The target is Mediator of RNA polymerase II transcription subunit 21, from Hypocreomycetidae.

Target sequence: MSFEGLQERLTALQETTSQLQELIDRLHNLTFQPGSVPLGGPDDDNVGTELSAEISQILREEEDELELLQEEVEDIRSGRPGSETEHTKTRLKDGLERLQQELKSLQGFAQLAAQL

Starting nanobody, numbered sequentially along the chain: QVQLQESGGGLVQAGSSLRLACAATGSTSSIFFMGWYRQAPGKQRGMVAIITSKGLTLYADSVKGRFTISRDNAKNTVYLQMNSLKPEDTATYYCHANADSGGGSGGGTVDYWGQGTQVTVSS

Structure prediction before any mutation:
């Protein structure tokens, strides 16, 4: 896989993660209008539990793809210090590490959202 | 300001399909996500499916694999394709949109709801 292909995959993961983070933030403030019962009451259709499970599944899938990307980037032969190849590899590794930290944080939020 | 109009509900037999539509009008560029919720008599409102402006989708486990949410950006319309309908799917289905609040923003959001469309699935 080329650096360009790996960057495209990293970008796709970043976009999904950003959308999911924003969605979680907005769902915390969701306001119901038409005659509804508030979330969190007893019900056969537990919205908070199903939503948290779906979010957690998406995050697990992203973590799996991230791990594959990390392995593929590490398999790329290092260039000479200061080369464009080495600079590009380092930038990809840094982006992957930052995304890994974001996913770990979002897993915590997904568990918390299930209790709301 | 956003207005939502649902359509496509009705009475069908189990195993049938229906397609709900929700047309959004007004300040639609501020919408971040839209979705469908349903409420049966005596039950809490449950999430069915959500789609963000960039196409991320979420589904309730009870409908996953049977229902598909999609968006037609040209028409500002969100659809819910409901296949293999069961009596347990009987409910009033509400369209929802979450948007940025207008004006000199305090960073808030606002939720809009349609009036609901009835789906009844007989065995």

All structures and binding outcomes here are computational predictions, and none has been measured.

The first candidate carries I50V and L56V, and their predicted effect on binding is to weaken it greatly. In the parent, the best design so far, CDR2 residue Ile50 rests against the target's Leu23 and Leu27, while Leu56 lies on its Gln19 and Leu20. Valine is greasy too but shorter, so it may not reach these helical surfaces. The candidate has no reliable placement on the target, and the starting design remains the parent.

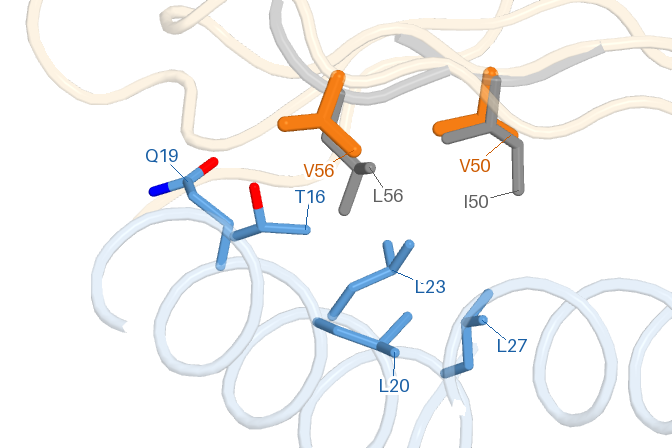
I50V and L56V overlaid on the parent's pose near target Gln19, Leu20, Leu23 and Leu27, with old side chains gray, new ones orange and target residues blue. The close-ups each come from a single predicted structure, whose polar contacts are dashed; only those that persist from model to model count as bonds in the text.

In the variant with F33W and K54D, the modelled interaction with the target is much weakened. The parent's Phe33, in CDR1, covers target Leu23, Arg26 and Leu27, and its Lys54, in CDR2, leans on target Gln19. Tryptophan may be too bulky for that spot, and aspartate reverses the charge at 54, but without a dependable model of the complex neither can be singled out.

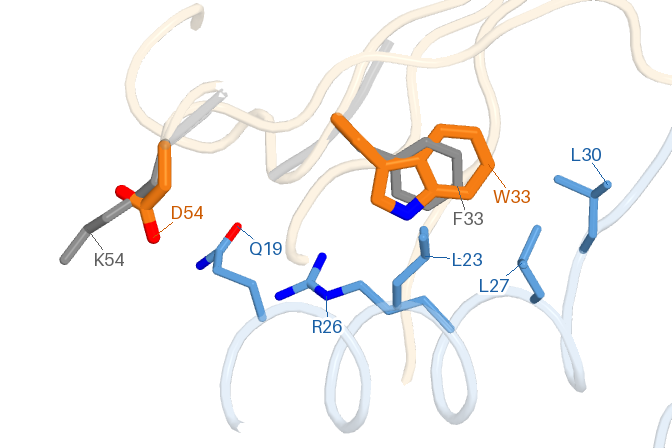
F33W and K54D overlaid on the parent's pose by target Gln19, Leu23, Arg26 and Leu27.

Next come N98V and D100N, and against the parent this candidate's predicted hold is far looser. Both CDR3 positions engage target Arg26, Asn98 through a hydrogen bond and Asp100 through a salt bridge. Valine's side chain cannot hydrogen bond and asparagine has no charge. Losing both attractions to the arginine plausibly explains why no convincing binding arrangement emerges.

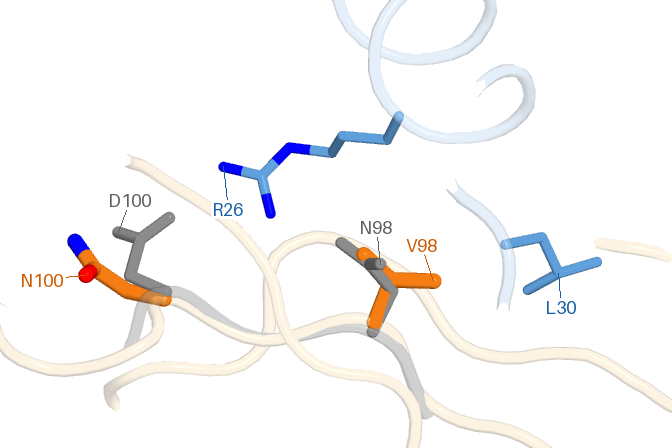
N98V and D100N overlaid on the parent's pose by target Arg26 and Leu30.

With F32W and K54G, predicted affinity rises above the parent's. Trp32, in CDR1, meets the same target residues as phenylalanine did, Gln19, Glu22, Leu23 and Arg26, but offers a broader ring to their carbon-rich portions. Gly54 trades lysine's contact with Gln19 for a backbone hydrogen bond to it, perhaps because the loop can now approach more closely. In the binder's framework, Arg45 gains a salt bridge to target Asp45 and the Met47 backbone bonds to target Glu50, while in CDR2 Ile50 leaves target Leu23. The gain belongs to the pair, and this candidate becomes the parent.

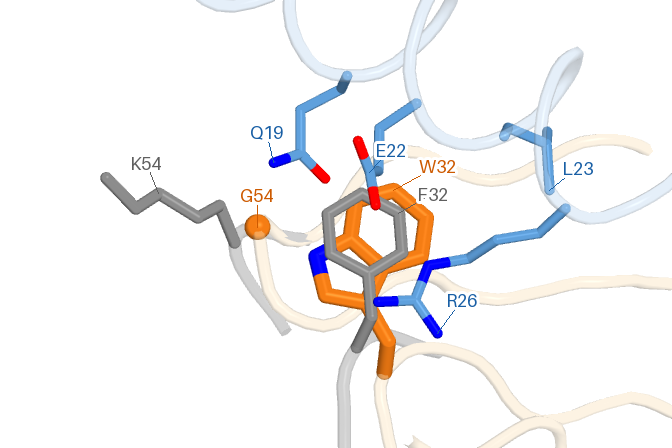
F32W and K54G with target Gln19, Glu22, Leu23 and Arg26.

A candidate combining I50V and N98Q should, by the model, bind far less tightly than the parent. Ile50 now sits against target Leu51, whereas Val50 meets Leu23. The longer Gln98 keeps the hydrogen bond to target Arg26 but loses asparagine's close packing there. The whole binder shifts, and framework Tyr37 loses target Val47 while Arg45 loses target Leu39 and Asp45. Small local changes seem able to unseat distant contacts.

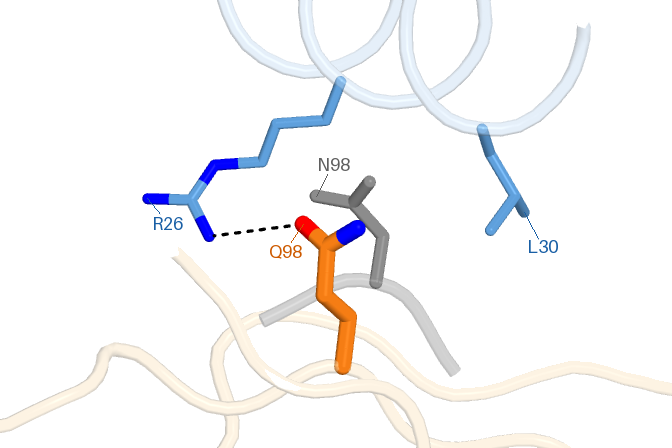
N98Q with target Arg26 and Leu30.

For N98Q with D100Y, the computed call is far worse. Glutamine lengthens the amide that the parent's Asn98 presents to target Arg26, and tyrosine removes Asp100's salt bridge. An aromatic ring can stack with arginine in principle, but there is no sign of such compensation here, as the model finds no trustworthy fit.

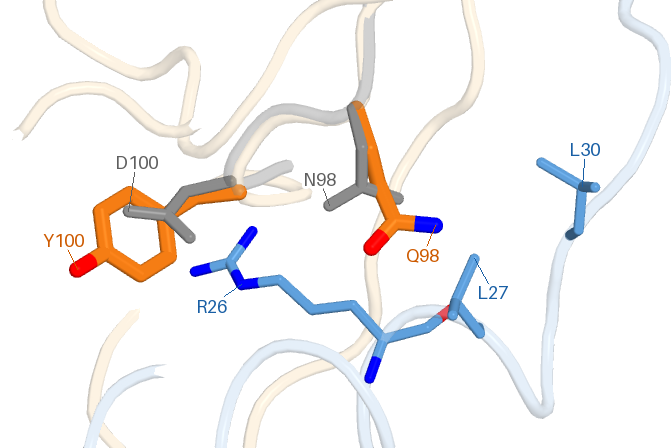
N98Q and D100Y overlaid on the parent's pose by target Arg26, Leu27 and Leu30.

What F33L and D100G are predicted to do to binding is weaken it sharply. Leucine takes away the flat ring that Phe33 lays against target Leu23 and Arg26, and glycine removes the carboxylate that pairs with that arginine. The position of the binder becomes uncertain. Since Asn98 is unchanged, its hydrogen bond alone appears insufficient to offset these losses.

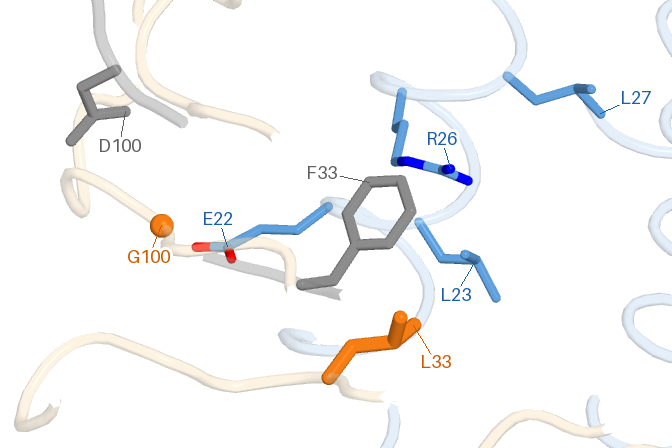
F33L and D100G with target Glu22, Leu23, Arg26 and Leu27.

Replacing W32N and N98W together leaves the predicted interaction greatly weakened, with no settled complex. The pair swaps a large ring and a small amide between CDR1 and CDR3. Asparagine probably covers little of the target helix from Gln19 to Arg26, while tryptophan at 98 lacks the amide oxygen that can accept a hydrogen bond from Arg26.

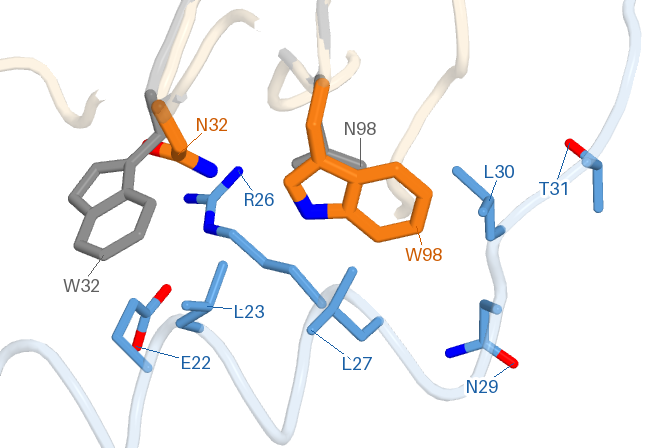
W32N and N98W overlaid on the parent's pose by target Glu22, Leu23, Arg26 and Leu30.

Pairing W32N with N98Q gives a modelled hold far looser than the parent's. Position 98 keeps an amide for target Arg26 this time, yet the binder still has no dependable placement. Losing Trp32's broad contact is a reasonable suspect, though Gln98 also appears in earlier weaker candidates and may contribute.

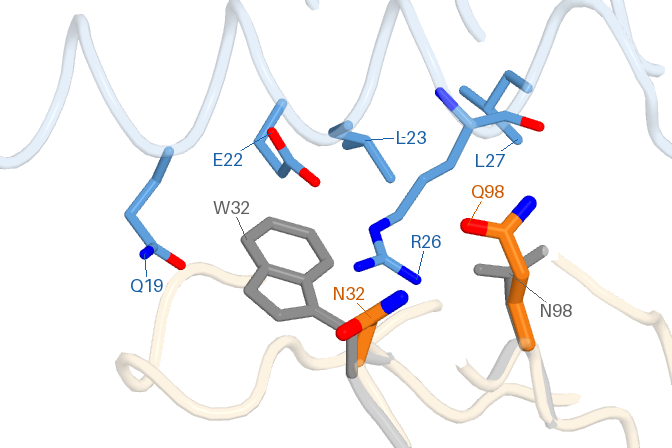
W32N and N98Q overlaid on the parent's pose by target Gln19, Glu22, Leu23 and Arg26.

With S53H and L58G, both in CDR2, expected affinity sinks far below the parent's. Ser53 only grazes target Gln19, but Leu58 bridges two target helices, touching Leu23 on one and Glu54 and Ile58 on the other. Glycine would leave that space empty. This seems the likelier cause, although no credible complex is available to check it.

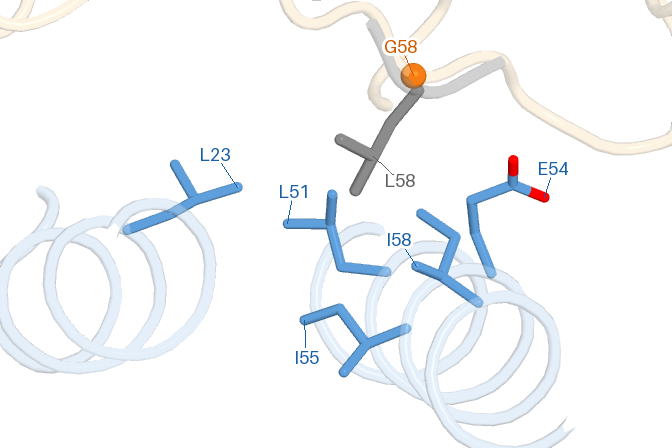
L58G overlaid on the parent's pose by target Leu23, Leu51, Glu54, Ile55 and Ile58.

The candidate with F33Y and V110E should bind more tightly than the parent, according to the prediction. Tyr33 keeps phenylalanine's contacts with target Leu23 and Arg26, retaining the ring and adding a hydroxyl. Position 110, in CDR3, has no lasting target contact as either valine or glutamate, and the binder's Ile50 loses its contact with target Leu51. The contacts do not explain the gain, nor which replacement supplies it. Both are carried forward with F32W and K54G as the new parent.

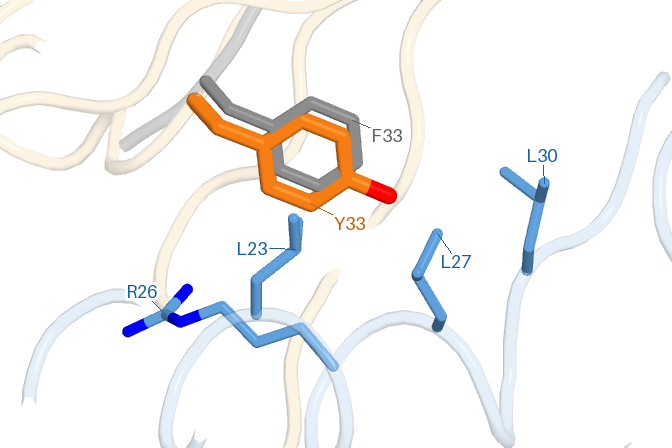
F33Y with target Leu23, Arg26, Leu27 and Leu30.

On L58M plus N98D, the predicted verdict is far worse. Met58 keeps target Glu54 and Ile58 and adds Ile55, but gives up Leu23. Asp98 turns the hydrogen bond with target Arg26 into a salt bridge. The binder shifts: Ile50 picks up target Leu23 and Leu27, Tyr37 exchanges target Val47 for Leu39, and Met47 loses target Glu50. An extra charge pair apparently does not make up for the changed seating.

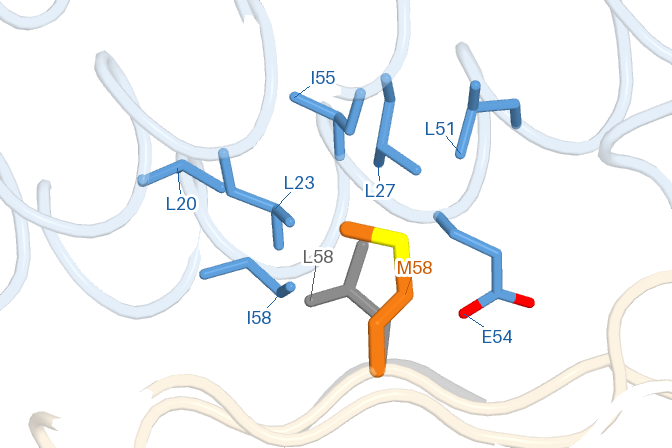
L58M with target Leu23, Glu54, Ile55 and Ile58.

Introducing L58F and Y59D is predicted to weaken binding greatly. Phe58 retains leucine's partners and also reaches target Leu20, Leu51 and Ile55, so wider contact does not ensure a better design. Asp59, like the tyrosine before it, just brushes target Glu54, but now brings a like charge near it. The binder's Met47 also loses its backbone hydrogen bond to target Glu50. Repulsion or crowding could be responsible.

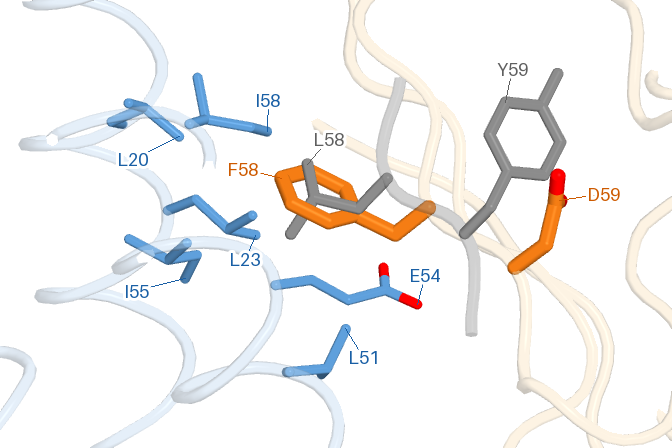
L58F and Y59D with target Leu20, Leu23, Leu51, Glu54, Ile55 and Ile58.

In the variant carrying W32N and T57K, the computed interaction is severely weakened and the binder's placement unresolved. Thr57, in CDR2, lies at the fringe of target Glu54 and Ile58, where lysine might have found an opposite charge. Asn32 again removes the ring over target Gln19, Glu22, Leu23 and Arg26. A similar result with Asn98 intact strengthens the suspicion that position 32 needs its bulk.

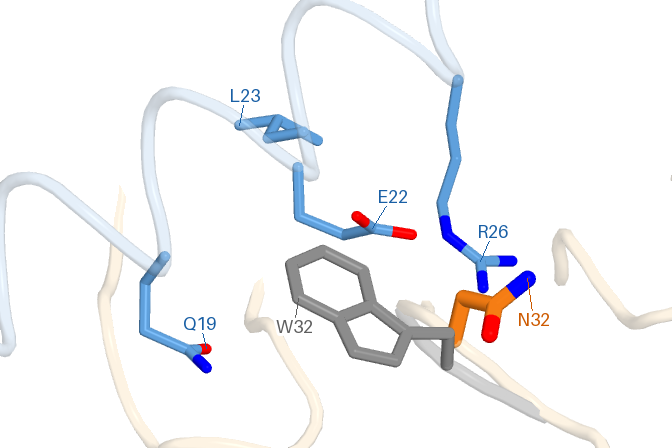
W32N overlaid on the parent's pose by target Gln19, Glu22, Leu23 and Arg26.

With S30R and D111S, the predicted grip is looser than the parent's. Position 30, in CDR1, stays out of steady contact either way. Asp111, in CDR3, rests on target Leu30 and hydrogen bonds to both the backbone and side chain of target Thr31. The shorter Ser111 loses these bonds and only skims target Leu30, Ser36 and Asp44. That loss likely outweighs a new contact between the binder's Leu58 and target Ile55.

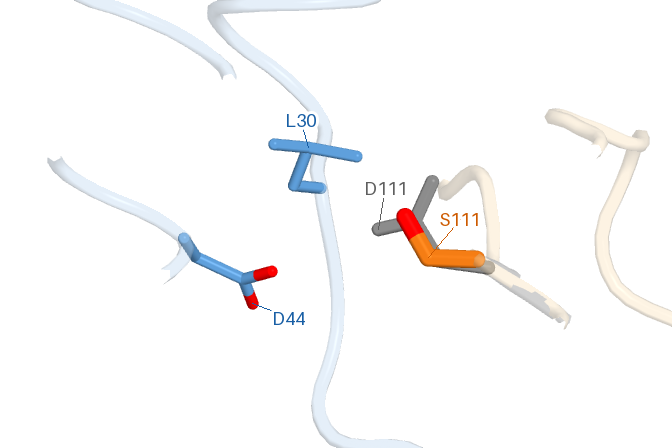
D111S by target Leu30 and Asp44, with the parent overlaid on the candidate's pose.

For Y33Q and L56R together, modelled affinity falls far below the parent's. Glutamine removes the aromatic face against target Leu23 and Arg26, and arginine puts a long, charged chain where Leu56 meets target Gln19 and Leu20. Both probably suit these leucine-bearing surfaces poorly, and no firm binding geometry is found.

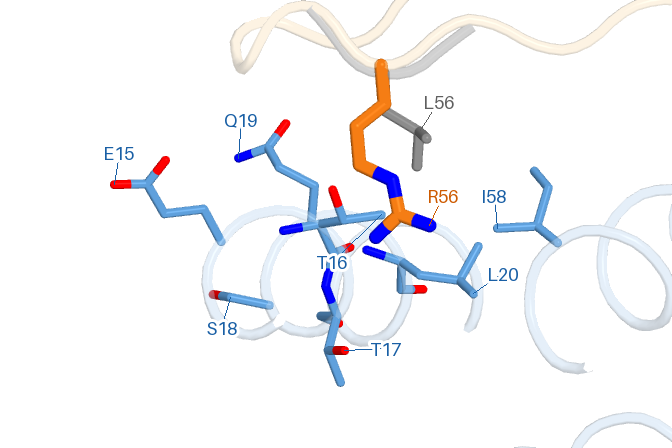
L56R overlaid on the parent's pose by target Thr16, Gln19, Leu20 and Ile58.

A candidate with L58H and D111N is expected to bind much less tightly than the parent. Histidine brings a polar ring between target Leu23 and Ile58, where leucine sat. Asparagine keeps Asp111's shape but swaps an oxygen for a hydrogen bond donor, which may disrupt the bonds to target Thr31. The modelled complex is too uncertain to separate these effects.

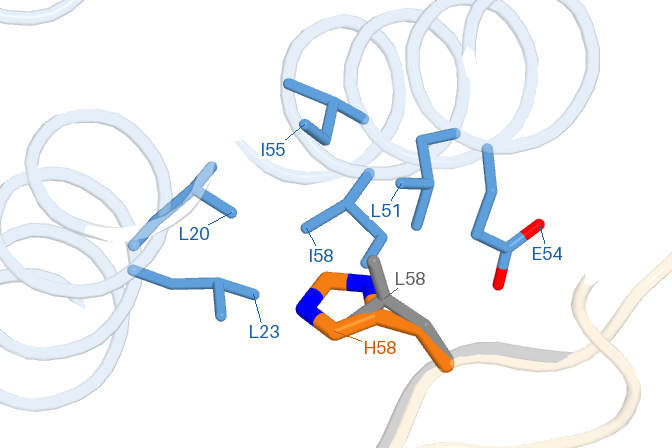
L58H overlaid on the parent's pose by target Leu23, Leu51, Glu54, Ile55 and Ile58.

W32K with L56F draws a computed call of far worse, again without a reliable complex. Lysine could pair with target Glu22, but it gives up Trp32's flat surface and sits near the positive target Arg26. Phenylalanine keeps position 56 hydrophobic yet may be too large beside target Gln19 and Leu20. Smaller, charged and aromatic replacements for Leu56 all appear in weaker candidates.

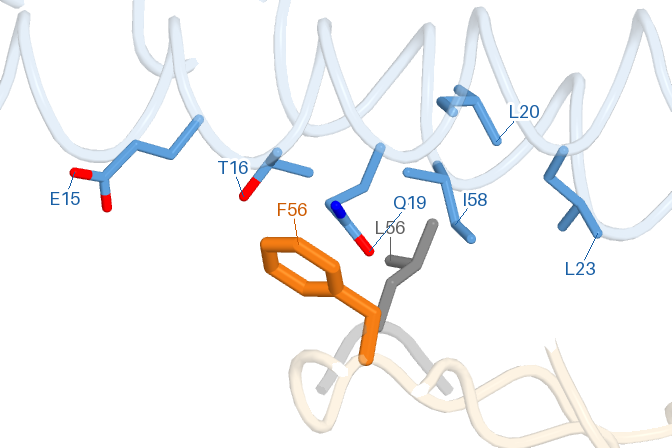
L56F overlaid on the parent's pose by target Thr16, Gln19, Leu20 and Leu23.

The predicted effect of G55F and Y59W is to weaken binding greatly. In the parent, these CDR2 residues make only glancing contact, Gly55 with target Gln19 and Tyr59 with target Glu54, so lost contacts say little about why no convincing fit is found. Glycine may permit a loop turn that phenylalanine cannot, and tryptophan may add crowding.

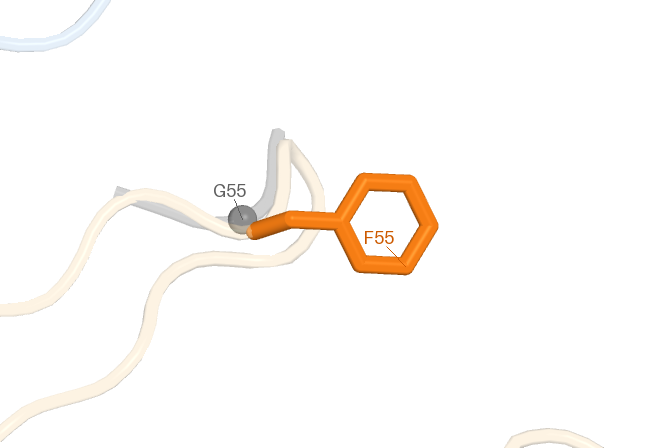
G55F overlaid on the parent's pose, with no target residue close enough to be drawn.

The best design overall carries F32W, F33Y, K54G and V110E. It is predicted to bind far better than the starting nanobody, with moderate confidence in its modelled interface.

Final sequence: QVQLQESGGGLVQAGSSLRLACAATGSTSSIWYMGWYRQAPGKQRGMVAIITSGGLTLYADSVKGRFTISRDNAKNTVYLQMNSLKPEDTATYYCHANADSGGGSGGGTEDYWGQGTQVTVSS

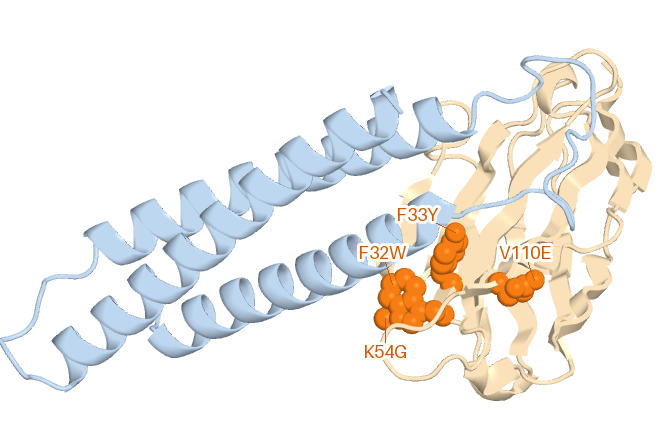
The final complex, with the target pale blue, the binder pale orange and side chains that differ from the start as orange spheres.

The predictions favor a binder that covers the target helix from Gln19 to Arg26 with aromatic rings, tryptophan at 32 and tyrosine at 33. In CDR2 they favor glycine at 54, whose backbone bonds to target Gln19 alongside Thr52, leucine at 56 against target Leu20, and leucine at 58 spanning target Leu23 and Ile58. In CDR3 they favor a short amide at 98 and a carboxylate at 100 for target Arg26, and aspartate at 111 for target Thr31. The framework contributes too: Tyr37, Arg45 and Trp113 meet target Phe32, Met47 meets target Glu50 and Leu51, and Lys64 pairs with target Glu54.

The predictions disfavor giving up the rings at 32 or 33, shortening Ile50, changing the size or polarity of Leu56 or Leu58, altering Asn98, removing the charge at 100 or 111, and adding bulk at 55 and 59. Because every replacement is tried with a partner, these preferences are inferences from pairs, and the role of Glu110 remains unexplained.